Client: The target is a DinB-like domain-containing protein from Pedobacter.

Target sequence: MTKQDYIHIYERDLQRLITEMEAYGQQEEIWLTAPGISNTAGHLTQHLIGNLRTFVCLPMGGFPYERDREAEFKAVRFTYEALLKELYALKADVKTSIEKLEDLDAAYPIEVKEVYEGQTNDFMLCHLLAHLAYHTGQINYHRRLLTK

Starting minibinder: SKYSEEEKIEVFARAIERISKGDKEASELMKDFLKRLMPNAPDLVINALVKHMAKMSKGGKGFAKFFFEDFGEDNMDELFKEFKEELEKIEKQ

Structure prediction before any mutation:
């Protein structure tokens, strides 16, 4: 995959996530729980923001960020409007961060112990894009199954 | 889950090792698994992930652990059962 492939697909998939979050009929529905789901759409969105801020925007774009991964899943940290604002900012900052990369084949700057063998910026962008798609699919099913 | 995290990691790592040695059947099995796990992911992304697995020269246990930390919270027992069974068929050849 090229830098332009990543820029295009991240923008598209972050916009898909924004569109899923905007499709909820009532804003509080993003926090609905039910038997058999591990995480609500609101918590998954908080997680995706923290994940991409930590592993893309900070190391590639130089955007300061202090992650609290536990709070992403255990607290309501943002209002619905704040989540949407953060998603739009994240989409712009991910684009800026990928644009700053000189070499996709260069070693990824954050130490991630479980993936050190052959880790590159290309690998990390690919993995994180798959992770975004995975949770966006869970949010889609959360909305479709738990709302009308 | 019917499968421990250790078993998921071990089976996944065995598949990655075959992929890294050029096993095309293991590569196609992994693509099928990832496409079914992540139906919204573009084929380009799935193919790139498996291509990265093929470049891993030393066992994939580290990556397998990282993968299940990110993707393993939801029940995937039926999908994982199929993956394990198909991998075992490939290994018998």
């Amino acid at each position: 995959m090229t830098k332009q492939d990543y820029i295009h697909i991240y923008e598209r998939d972050l916009q898909r996530l924004i569109t899923e979050m905007e499709a909820y009929g009532q804003q509080e529905e993003i926090w609905l729980t039910a038997p058999g789901i591990s995480n609500t759409a609101g918590h998954l969105t908080q997680h995706l923001i923290g994940n991409l801020r930590t592993f893309v925007c900070l190391p590639m774009g130089g955007f300061p960020y202090e992650r609290d991964r536990e709070a992403e899943f255990k607290a309501v940290r943002f209002t619905y409007e704040a989540l949407l604002k953060e998603l739009y900012a994240l989409k712009a900052d991910v684009k800026t961060s990928i644009e700053k990369l000189e070499d996709l084949d260069a070693a990824y700057p954050i130490e991630v112990k479980e993936v050190y063998e052959g880790q590159t910026n290309d690998f990390m962008l690919c993995h994180l894009l798959a992770h975004l798609a995975y949770h966006t699919g869970q949010i889609n099913y959360h909305r479709r199954l738990l709302t009308k | 889950s019917k499968y421990s995290e250790e078993e998921k990691i071990e089976v996944f790592a065995r598949a990655i090792e075959r992929i890294s040695k050029g096993d095309k059947e293991a590569s196609e099995l992994m693509k099928d698994f990832l496409k079914r796990l992540m139906p919204n992911a573009p084929d380009l992304v799935i193919n790139a992930l498996v291509k990265h697995m093929a470049k891993m020269s030393k066992g994939g246990k580290g990556f397998a652990k990282f993968f299940f930390e990110d993707f393993g919270e939801d029940n995937m027992d039926e999908l994982f059962k199929e993956f394990k069974e198909e991998l075992e068929k490939i290994e018998k050849q």

Consultant: All structures and outcomes here are computed predictions, with no experimental check.

Client: What does H52R, in the binder's helix 3, do in the first trial?

Consultant: It is predicted to impair binding greatly. H52 rests against the target's D122, F123 and C126. With arginine, the binder cannot be placed reliably, so there are no new contacts to interpret. A compact ring may fit here better than a long, charged chain.

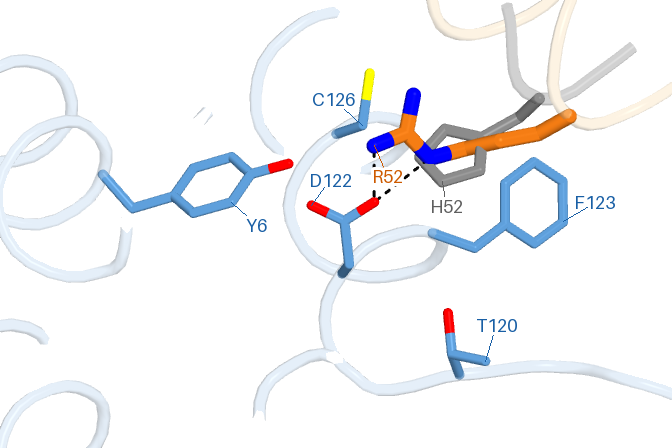
H52R near target residues D122, F123 and C126, with the old side chain gray, the new one orange and the target's residues blue. The close-ups each come from a single predicted structure, whose polar contacts are dashed; only those that persist from model to model count as bonds in the text.

Client: And M38W, in the loop after helix 2?

Consultant: The modelled interaction gets much weaker. M38 lies against the target's A130 and Y134, whereas tryptophan leaves the binding arrangement uncertain. Flexible methionine probably fits where a rigid double ring cannot.

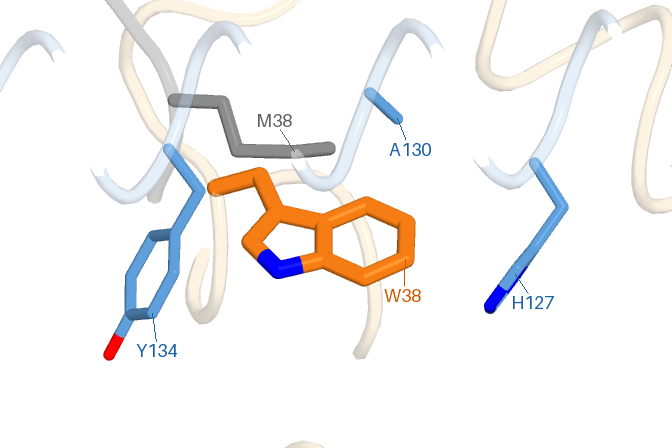
M38W with target residues H127, A130 and Y134.

Client: How does L49W fare in helix 3?

Consultant: It is predicted to bind worse. L49 sits against the target's C126 and H127, and no dependable complex emerges with tryptophan, perhaps because of its bulk.

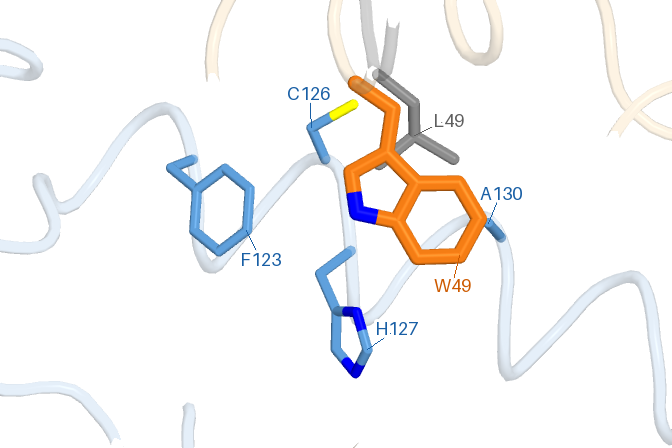
L49W with target residues F123, C126 and H127.

Client: What about H52W?

Consultant: That is a poorer predicted binder, so the start remains the working design. Tryptophan keeps histidine's contact with the target's F123 but loses D122 and C126, suggesting that an aromatic ring alone is not enough.

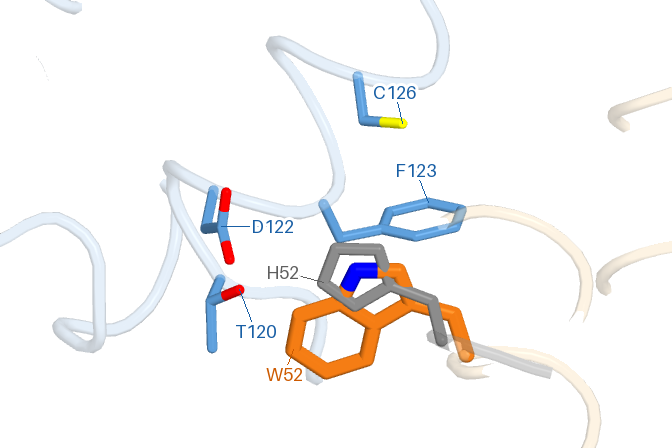
H52W with target residues D122, F123 and C126.

Client: What happens with P42D, in the loop before helix 3?

Consultant: It is predicted to improve binding greatly and enters the working design. Proline only grazes the target's I9, R12 and D13, while aspartate forms a salt bridge with R12, a likely source of the gain. Elsewhere, binder N40, F66 and D70 gain packing against target A133, F123 and H127, respectively.

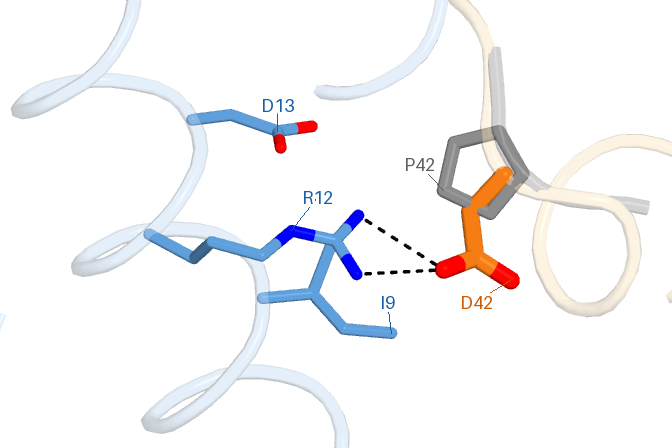
P42D with target residues I9, R12 and D13.

Client: And next door, A41R?

Consultant: It is predicted to bind far worse than the working design. Alanine hardly reaches the target's A133. Arginine contacts target A130 and A133, pairs with D13 and hydrogen-bonds to the L129 backbone, but also brings its positive charge close to R12. Repulsion and crowding may outweigh the additions: binder N40 loses target A133, and binder V45 loses target M1 and L129.

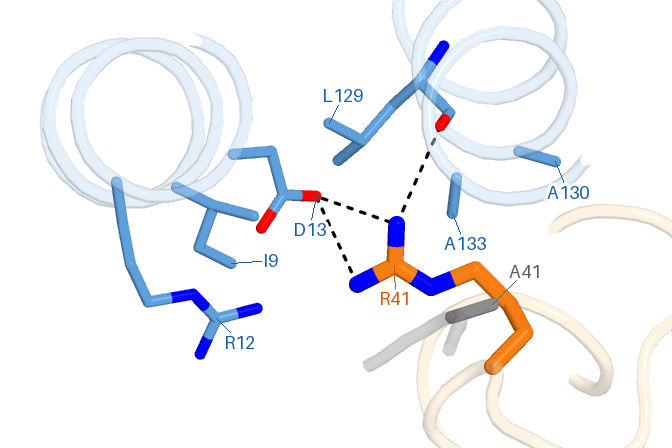
A41R with target residues R12, D13, L129 and A133.

Client: What does E69D do in helix 4?

Consultant: Predicted binding is about the same, and the mutation is not kept. Glutamate skims the target's K113, and the shorter aspartate skims the target's R69. Neither acid is firmly engaged in this comparison.

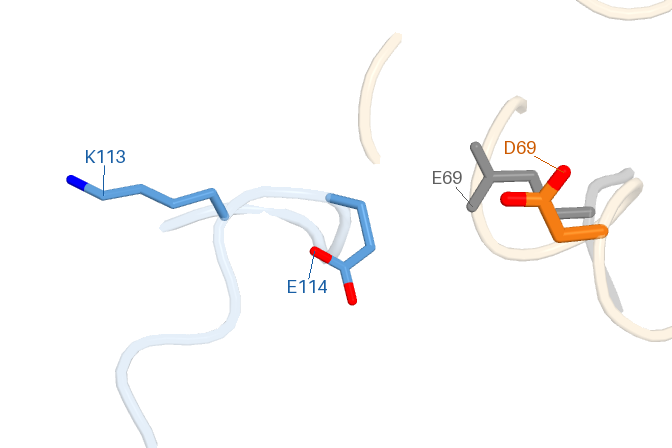
E69D with target residues K113 and E114.

Client: And F71K, in the same helix?

Consultant: The modelled interaction is essentially unchanged, and F71 stays. Phenylalanine lies against the target's H127, A130, H131 and Y134, with a backbone hydrogen bond to Y134; lysine retains only the Y134 packing. Binder D70 also loses its hydrogen bond to target H127. New contacts, including a backbone hydrogen bond between binder F63 and target E114, may compensate.

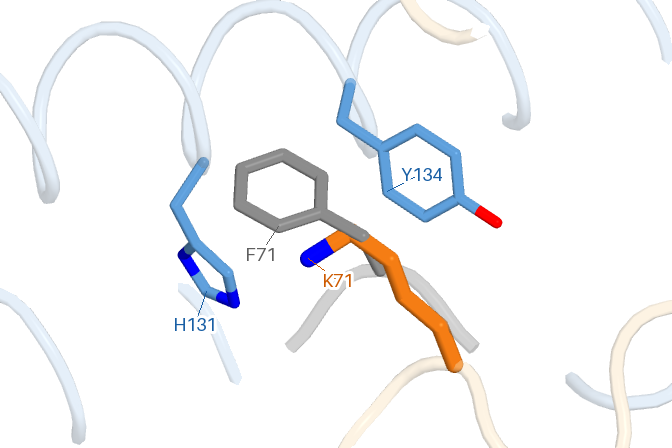
F71K with target residues H131 and Y134, the old binder overlaid on the new pose.

Client: How does the trial of A48M in helix 3 go?

Consultant: The modelled interaction gets weaker. Alanine sits against the target's M1, while methionine only brushes M1, D122 and C126. Binder V45 loses target M1 too, so a small side chain may let this helix sit closer.

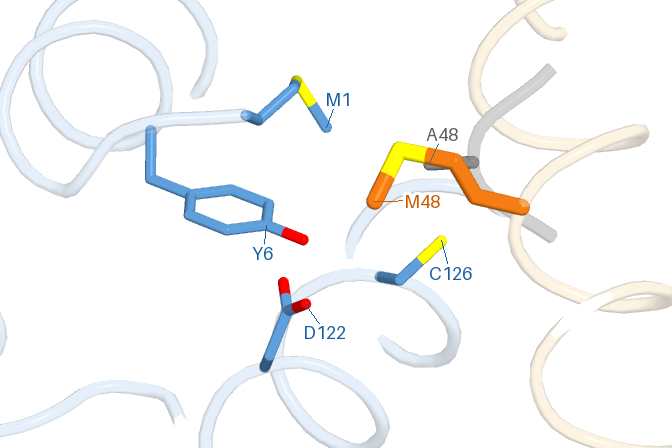
A48M with target residues M1, D122 and C126.

Client: What about L44F, one turn earlier?

Consultant: It makes a much poorer predicted binder. Phenylalanine presses against the target's M1 and I9, which leucine scarcely reaches in the working design. However, binder V45 and A48 both lose target M1, and binder D42 comes near the like-charged target D13. The ring seems to gain its contacts at its neighbours' expense.

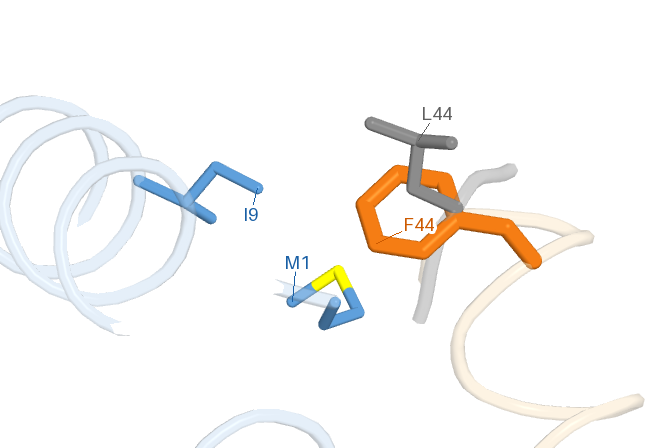
L44F with target residues M1 and I9.

Client: And K58L, in the loop before helix 4?

Consultant: Predicted binding holds level, so K58 stays. Leucine rests on the target's E117, which lysine only grazes. A nonpolar chain against an acidic residue probably offers little.

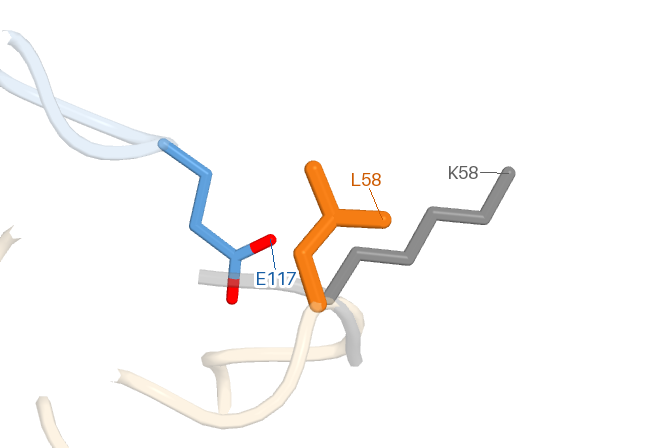
K58L with target residue E117.

Client: What comes of F63Y in helix 4?

Consultant: It gives a better predicted binder and joins P42D in the working design. Phenylalanine contacts the target's Y116 and F123. Tyrosine, with its added hydroxyl, lies against target F123 and H127 and hydrogen-bonds to H127. Meanwhile, target F123 gains contact with binder L49 and loses binder F66. Either the bond or the repacking could contribute.

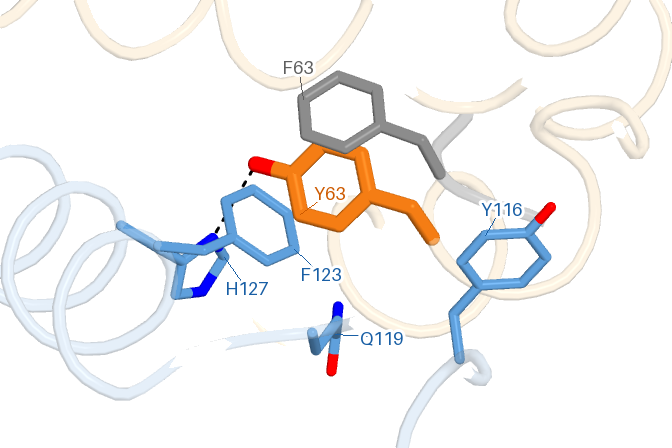
F63Y with target residues Y116, F123 and H127.

Client: How about V45M in helix 3?

Consultant: It is predicted to impair binding severely. Valine touches the target's M1, L129 and A130. Methionine keeps only the latter two, and binder L49 loses target H127. A short, branched side chain may seat the helix better.

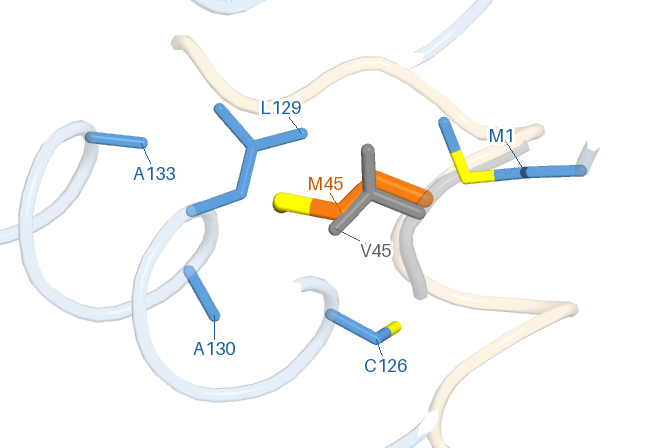
V45M with target residues M1, L129 and A130.

Client: What does Y63A do?

Consultant: Predicted binding stays about the same, and Y63 is retained. Alanine makes no lasting target contact, giving up F123, H127 and the hydrogen bond. In possible compensation, binder H52 hydrogen-bonds to target D122 and binder F66 returns to target F123. Tyrosine's hydrogen bond thus looks dispensable, and the contacts do not fully explain its advantage over phenylalanine.

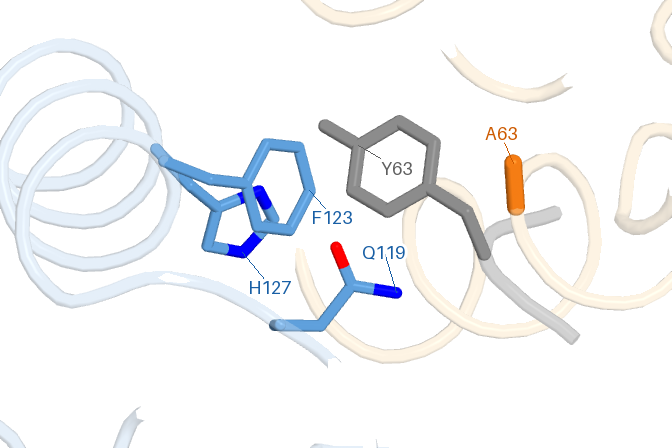
Y63A with target residues F123 and H127.

Client: And E73D, in the loop after helix 4?

Consultant: The modelled interaction gets stronger, and the mutation is kept. Glutamate only brushes the target's N39, Y134 and H135. Aspartate rests against target Y134, hydrogen-bonds to Y134 and Q138, and makes a backbone hydrogen bond to S38. The charge is unchanged, so the shorter reach probably positions the carboxylate better.

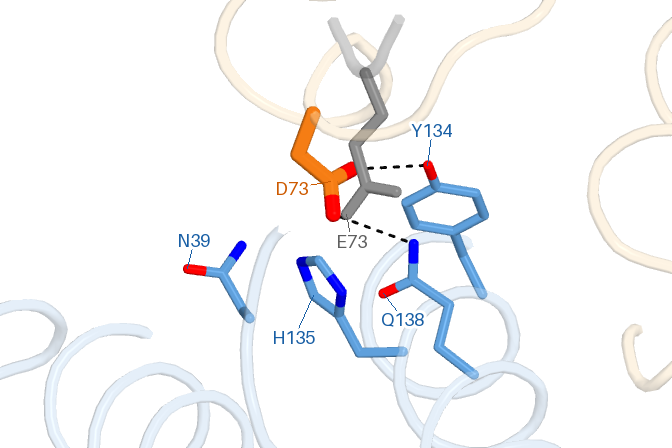
E73D with target residues N39, Y134, H135 and Q138.

Client: Which design comes out best overall?

Consultant: P42D/F63Y/E73D, which is predicted to bind far better than the start, with a confidently modelled interface.

Its sequence: SKYSEEEKIEVFARAIERISKGDKEASELMKDFLKRLMPNADDLVINALVKHMAKMSKGGKGYAKFFFEDFGDDNMDELFKEFKEELEKIEKQ

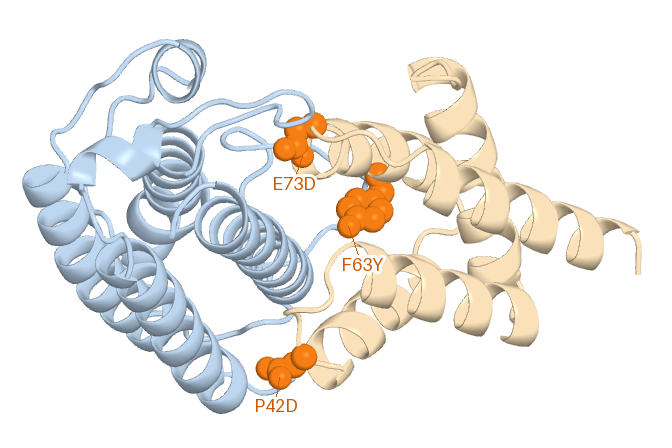
The whole final complex, with the target pale blue, the binder pale orange and the P42D/F63Y/E73D side chains as orange spheres.

Client: So what does this target want from a binder?

Consultant: The predictions favor a closely fitted, mostly nonpolar core. Binder L37 and M38 cover target Y134; binder L44, V45 and A48 meet target M1; and binder L49 and H52 sit on target F123 and C126. The preferred side chains are flexible methionine at 38, leucine at 44 and 49, valine at 45, alanine at 48 and histidine at 52.

In the loops, they favor short acids: binder D42 for target R12, and binder D73 for target Y134 and Q138. In helix 4, binder Y63, F66, D70 and F71 gather around target H127, with more latitude. Tyrosine beats phenylalanine at 63, yet alanine does about as well, and 71 tolerates lysine.

They argue against extra bulk at binder positions 38, 44, 45, 48, 49 and 52, and against a long, positive side chain at 41, near the target's R12.